# Nanobody substitutions against a Kribbella resolvase-like protein

Target, the resolvase-like protein from Kribbella: MFDHPLAYAYLCAYLLPCASEVNRTKERLNAFAAASGLELAATFVEDDARRPLAFERFFRAVVRDQVEVVLLPSLLHVMVLGSPGRIREYFEAATEARIVIIDQDVTNLVGEAIS

Starting nanobody, numbered sequentially along the chain: QVQLQESGGGLVMTGGSLRLSCAVSGRTDIIATMAWFRQAPGKEREFVSGMNWLSDITYSADSVKDRFTISRDKTKNTVYLQMNSLKPEDTAVYYCAAAVDPLWSGIPSPSEYNYWGQGTQVTVSS

The two are predicted to dock like this:
């Protein structure tokens, strides 16, 4: 058993064209976590933009479990909450976790997640 | 730690206007929702108006939605409640409240708010 830092992920299914693309996105999140030395212990999937209950559960789980890294496919997946930059600043301040975006730079993630 | 301080209350005649202010200090970066509540003598604390601080979307109780407007000063950490066309039934202590959790459907519930001000009295006379 490896002692890897835990990570959680969040994505909005309604932003993706079909169920198979949701599954591919989950696969990319898992692959990114493995390549980054993270144990991706849970992925929260939102299916209702008007009532983002999955985000509320995600937020509370990150705080409760003191998760240090969270993964998103892109910042578009939190746009329902407001502007992506303000959401990132709020989330990281309130949870003390770091948001990592998998659709950007793998090299950048390795530096942030490990350090 | 977040501190809230209300101001702007007072005595006003029916049909008048007041603007309440709430100065927000401390860890303002962790706040997702701000709201105004009020409590009249002998009644439960009730929701008046709230704002998602991340999106600037606002919500108001039906009884005040055409008369009261919540807003904020983007250059300060200050939230306002503009109260127009005041009625005697608006007489109450008004409280500013802040929540860390991102509230979408729970905005009217006082138990969802982590930080509260001391309150400011608004009295509307005939």
């Amino acid at each position: 058993m490896f002692d890897h830092p835990l990570a959680y992920a969040y994505l909005c299914a309604y932003l993706l064209p079909c169920a198979s693309e949701v599954n591919r996105t989950k696969e990319r999140l898992n692959a990114f976590a493995a390549a980054s030395g993270l144990e991706l212990a849970a992925t929260f999937v939102e299916d209702d933009a008007r009532r983002p209950l999955a985000f509320e559960r995600f937020f509370r789980a990150v705080v409760r479990d003191q998760v240090e890294v969270v993964l998103l496919p892109s910042l578009l997946h939190v746009m329902v909450l407001g502007s992506p930059g303000r959401i990132r600043e709020y989330f990281e301040a309130a949870t003390e976790a770091r948001i990592v975006i998998i659709d950007q730079d793998v090299t950048n993630l390795v530096g942030e997640a490990i350090s | 730690q977040v501190q809230l301080q209300e101001s702007g209350g007072g005595l006003v005649m029916t049909g008048g206007s007041l603007r309440l202010s709430c100065a927000v200090s401390g860890r303002t970066d962790i706040i997702a929702t701000m709201a105004w509540f009020r409590q009249a003598p002998g009644k439960e604390r009730e929701f008046v108006s709230g704002m998602n601080w991340l999106s600037d979307i606002t919500y108001s109780a039906d009884s005040v939605k055409d008369r009261f407007t919540i807003s904020r000063d983007k250059t300060k950490n200050t939230v306002y409640l503009q109260m127009n066309s005041l009625k005697p039934e608006d007489t109450a202590v008004y409280y500013c409240a802040a929540a860390v959790d991102p509230l979408w459907s729970g905005i009217p519930s006082p138990s969802e708010y982590n930080y509260w001000g001391q309150g400011t009295q608004v009295t509307v006379s005939s």

Every structure and every effect on binding here comes from a computer prediction of the interface, with nothing measured.

## CDR contacts with the target's hydrophobic residues

Problem: Do the binder substitutions Asp29→Tyr and Asp56→Gln push predicted affinity up or down?

Solution: Far down, so the starting nanobody remains the reference, the best design so far. In it, CDR1 Asp29 rests against target Ala93, while CDR2 Asp56 has no steady partner. The mutant cannot be placed reliably on the target, and the old contacts do not explain so large a loss.

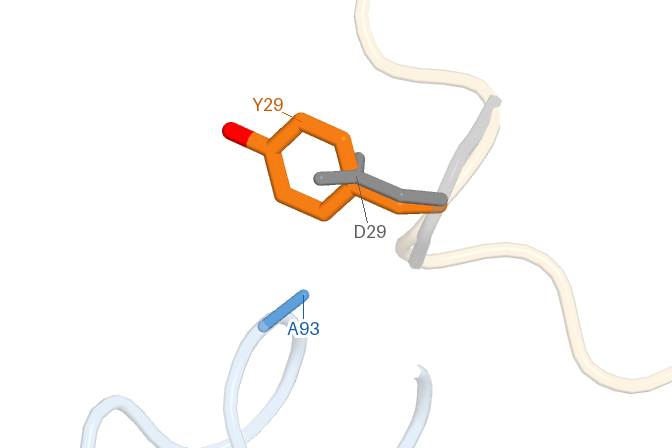
Asp29→Tyr near target Ala93, overlaid on the reference pose, with the old side chain gray, the new one orange and the target blue. Only one of the repeated predictions is pictured each time, with dashes for its possible hydrogen bonds; a bond that most other predictions lack is treated as absent in the text.

Problem: Which is predicted to bind more tightly, the reference or a mutant carrying Ile31→Phe and Pro102→Gln?

Solution: The reference, by a wide margin. Its Ile31 only grazes target Tyr90, but Pro102 in CDR3 sits against target Phe55 and Phe59. The mutant has no dependable pose. A polar glutamine plausibly suits those aromatic rings less well than proline, though either substitution could be responsible.

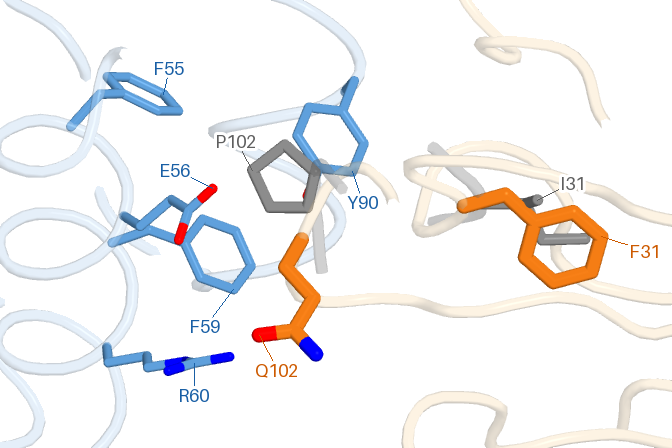
Pro102→Gln and Ile31→Phe on the reference pose, with target Phe55, Glu56, Phe59, Arg60 and Tyr90.

Problem: Do Ile30→Asn and Leu54→Pro make the nanobody a weaker binder?

Solution: Yes, much weaker in the prediction. Binder Ile30 lies against target Ala93 and Ala94, and CDR2 Leu54 against target Ile87 and Tyr90. The mutant finds no clear placement, perhaps because both hydrophobic contacts suffer or because proline distorts CDR2.

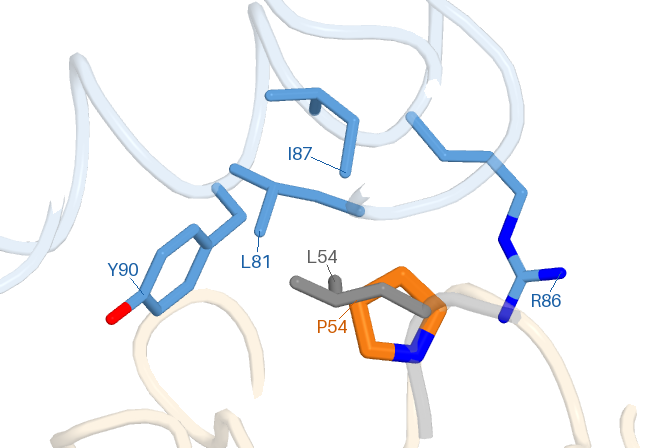
Leu54→Pro on the reference pose, with target Leu81, Arg86, Ile87 and Tyr90.

Problem: Does binding survive Leu54→Phe and Pro102→Ile intact?

Solution: No, predicted binding weakens, and the pose becomes uncertain. Both new side chains are hydrophobic, so nonpolar character alone seems insufficient. Shape may matter where binder Leu54 meets target Ile87 and Tyr90, where binder Pro102 meets the two phenylalanines, or at both sites.

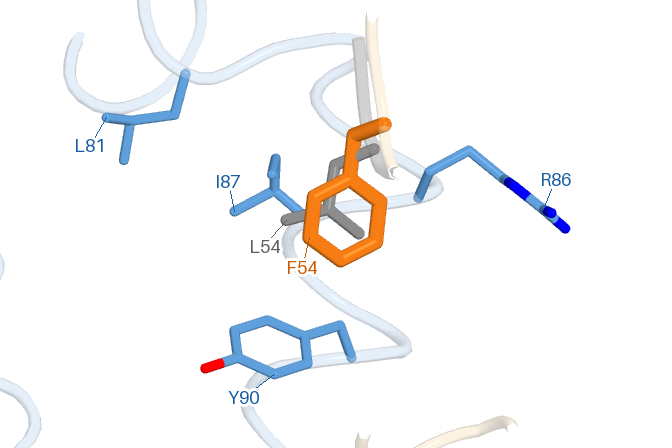
Leu54→Phe among target Leu81, Arg86, Ile87 and Tyr90.

Problem: Does the mutant with Ile31→Lys and Trp104→Val bind more tightly than the reference?

Solution: No, it is predicted to bind far less tightly, with no convincing pose. In the reference, CDR3 Trp104 leans on target Pro52 and Leu81, which a small valine may be unable to span. The charge added at binder position 31, near target Tyr90, could also contribute.

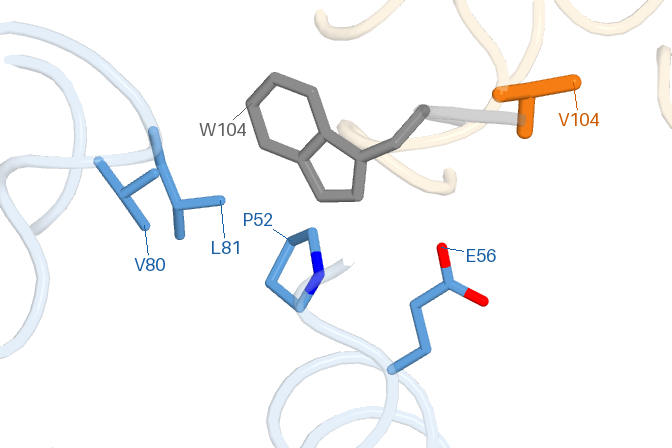
Trp104→Val on the reference pose, with target Pro52, Glu56, Val80 and Leu81.

Problem: Do Ile31→Phe and Ala32→Asn make the association less stable?

Solution: Yes, the modelled association is far less stable. Binder Ala32 fits against target Tyr90, which Ile31 just brushes. Two larger side chains may crowd that ring, but the mutant's placement is too uncertain to confirm this.

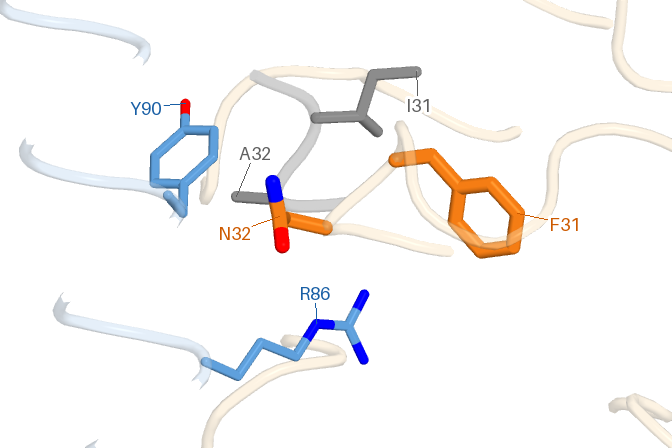
Ala32→Asn and Ile31→Phe beside target Arg86 and Tyr90.

## Around the target helices bearing Arg60 and Tyr90

Problem: Which way does Asp101→Thr move the binder's predicted affinity?

Solution: Up, and this mutant becomes the reference. In CDR3, Asp101 forms a salt bridge with target Arg60, whereas threonine nestles against both Phe59 and Arg60. Backbone hydrogen bonds appear between binder Trp104 and target Arg51 and Glu56, and between binder Ser105 and Glu56, although binder Asp29 loosens from Ala93. A neutral side chain with a methyl group may suit this partly aromatic site and let the loop settle.

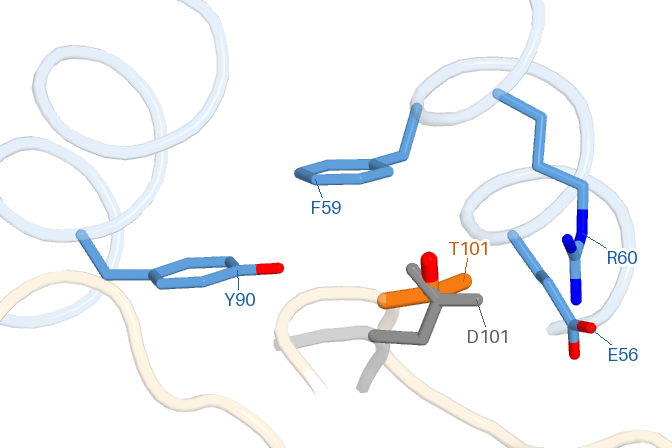
Asp101→Thr with target Glu56, Phe59, Arg60 and Tyr90.

Problem: Compare the Ala32→Val mutant with the reference: which binds more tightly?

Solution: The reference does, according to the prediction. Binder Ala32 contacts target Tyr90, but the mutant adopts a different pose, with its valine against target Phe32. This single substitution suggests that the original site has little room for more than a methyl group.

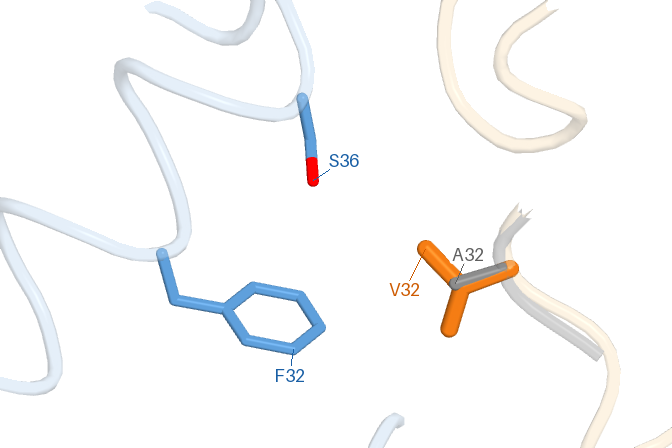
Ala32→Val with target Phe32 and Ser36, the reference binder overlaid on the mutant's pose.

Problem: Is the nanobody a weaker binder with Arg27→Glu and Ile30→Val?

Solution: Yes, predicted binding is much weaker, and no reliable pose emerges. In the reference, Arg27 skims target Ala93, and Ile30 covers Ala93 and Ala94. Valine may be too short for that contact, but its effect cannot be separated from the charge reversal.

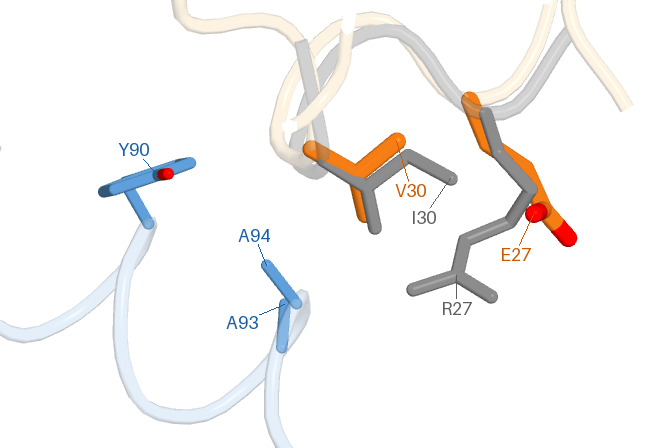
Ile30→Val and Arg27→Glu near target Tyr90, Ala93 and Ala94.

Problem: Does binding hold up under Trp53→His and Leu103→Ile?

Solution: Yes, predicted binding improves, and both substitutions join the reference. In CDR2, Trp53 only brushes target Arg86 by this stage, and histidine has no steady contact. In CDR3, isoleucine grazes target Glu56 and Arg60 just as leucine does, while neighboring Trp104 gains packing against target Phe55. The benefit may therefore be indirect, and neither substitution can claim it alone.

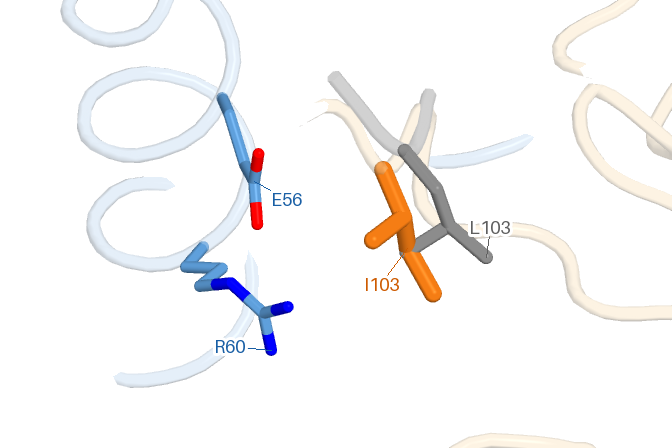
Leu103→Ile beside target Glu56 and Arg60.

Problem: With Ile30→Tyr and Tyr59→Pro, does the nanobody grip the target more tightly than the reference does?

Solution: No, its computed grip is far looser, and its pose is unresolved. Tyrosine may be too bulky for the place Ile30 occupies on target Ala93 and Ala94. Binder Tyr59 has no steady target contact, but proline there could disturb the backbone of CDR2.

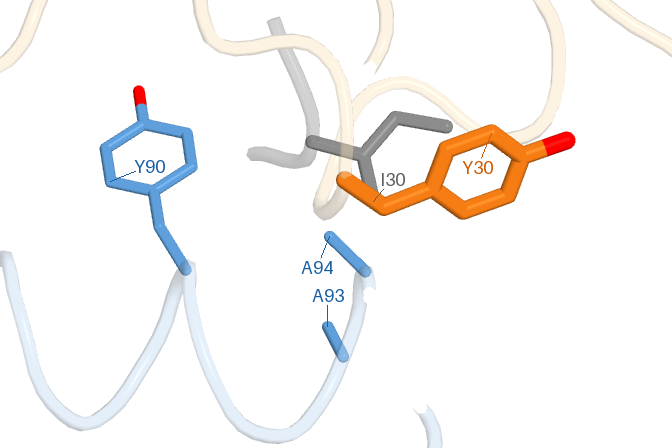
Ile30→Tyr with target Tyr90, Ala93 and Ala94.

Problem: Do Arg27→Tyr and Pro102→Glu destabilize the complex?

Solution: Yes, predicted stability falls sharply, leaving no trustworthy pose. Binder Arg27 makes only light contact with target Ala93, whereas Pro102 sits on Phe55 and Phe59. Burying a charge against those rings is probably costly, though the substitution at position 27 may also matter.

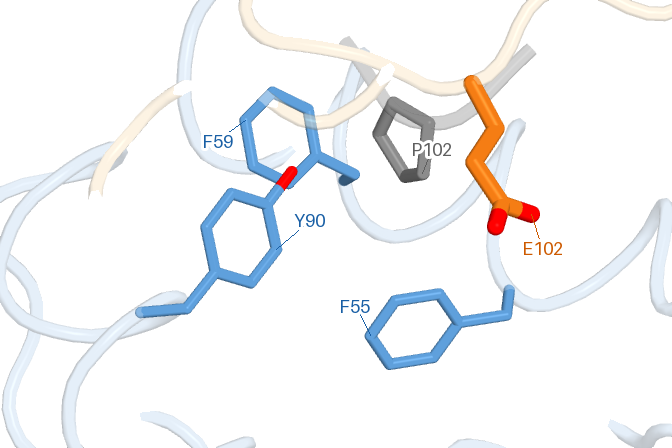
Pro102→Glu on the reference pose, with target Phe55, Phe59 and Tyr90.

## The edges of CDR1 and CDR3

Problem: Does Asp29→Asn raise or lower predicted affinity?

Solution: Neither, it seems, so the reference keeps Asp29. Both side chains lightly touch target Tyr90 and Ala93, and asparagine also skims Glu89. The negative charge at this binder position appears to matter little.

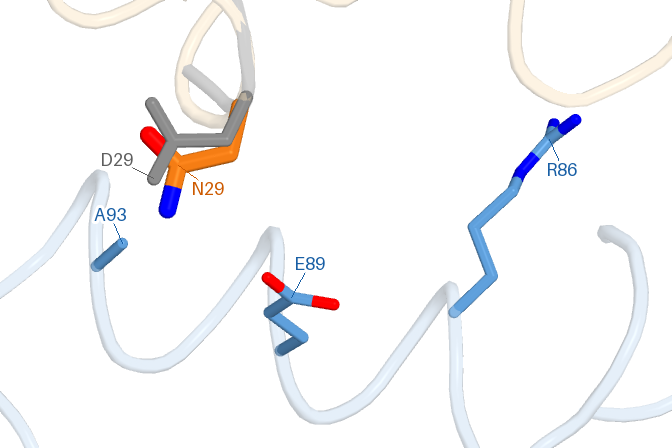
Asp29→Asn near target Arg86, Glu89 and Ala93.

Problem: Which holds the target more tightly, the reference or the mutant with Asp29→Phe and Gly106→Phe?

Solution: The mutant is predicted to, and it becomes the reference. Binder Phe29 lies against target Glu89 and Ala93, firming up a marginal contact. Binder Gly106 grazes target Arg51, whereas Phe106 has no steady partner, and binder Leu54 loses its packing on Tyr90. The ring at position 29 is a plausible source of the gain, but no mutant isolates it, and the similar tyrosine fares poorly in its earlier pairing.

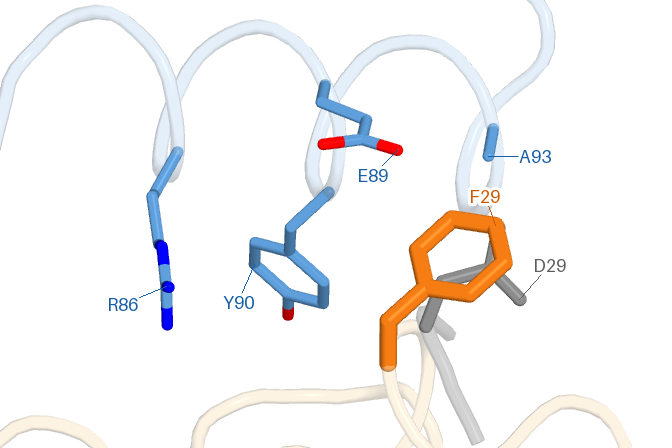
Asp29→Phe with target Arg86, Glu89, Tyr90 and Ala93.

Problem: Does binding come through Ile103→Leu and Glu112→Leu intact?

Solution: No, it is predicted to weaken, and the reference stands. The restored binder Leu103 presses against target Glu56, while Leu112 in CDR3 replaces a salt bridge to target Arg60 with simple packing. Losing that charge pair may explain the decline, though reversing the earlier substitution at position 103 could contribute.

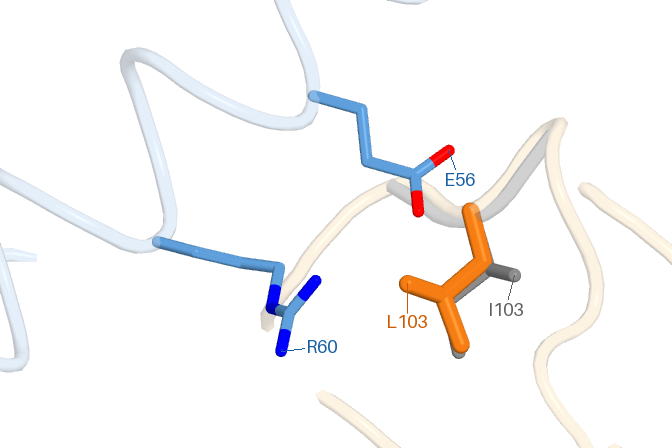
Ile103→Leu beside target Glu56 and Arg60.

## The whole interface

The best design carries Asp29→Phe, Trp53→His, Asp101→Thr, Leu103→Ile and Gly106→Phe. It is predicted to bind far better than the starting nanobody, with a confidently modelled interface.

Its sequence: QVQLQESGGGLVMTGGSLRLSCAVSGRTFIIATMAWFRQAPGKEREFVSGMNHLSDITYSADSVKDRFTISRDKTKNTVYLQMNSLKPEDTAVYYCAAAVTPIWSFIPSPSEYNYWGQGTQVTVSS

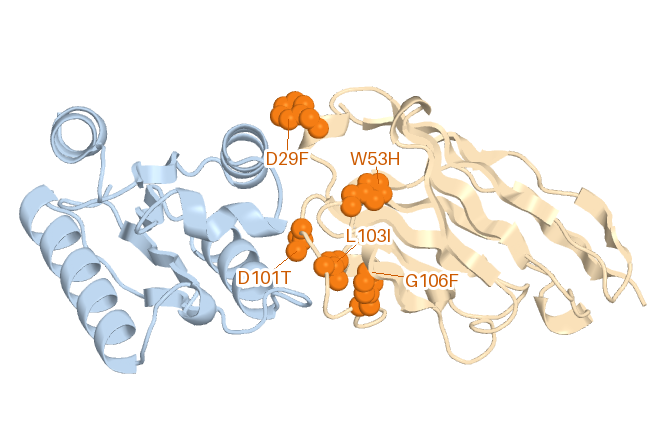
The final complex, with the target pale blue, the binder pale orange and side chains that differ from the start as orange spheres.

The predictions favor a CDR3 that covers the target's Phe55 and Phe59 while pairing with nearby charged residues. Binder Val100, Thr101 and Pro102 supply compact, uncharged side chains, and Val100 adds a backbone hydrogen bond to target Tyr90. The large ring of binder Trp104 spans target Arg51, Pro52, Phe55, Glu56 and Leu81, while binder Ser105 hydrogen-bonds to Glu56. For target Arg60, the favored arrangement keeps an acidic partner at binder position 112 and has threonine at 101.

Along the target helix bearing Glu89, Tyr90 and Ala93, the predictions favor closely fitted nonpolar residues in CDR1: Phe29, Ile30 and a small Ala32.

They argue against enlarging binder Ala32. More tentatively, since the evidence comes from paired substitutions, they also disfavor shrinking Trp104, removing the charge of Glu112, or replacing Arg27, Ile30, Ile31, Leu54 or Pro102.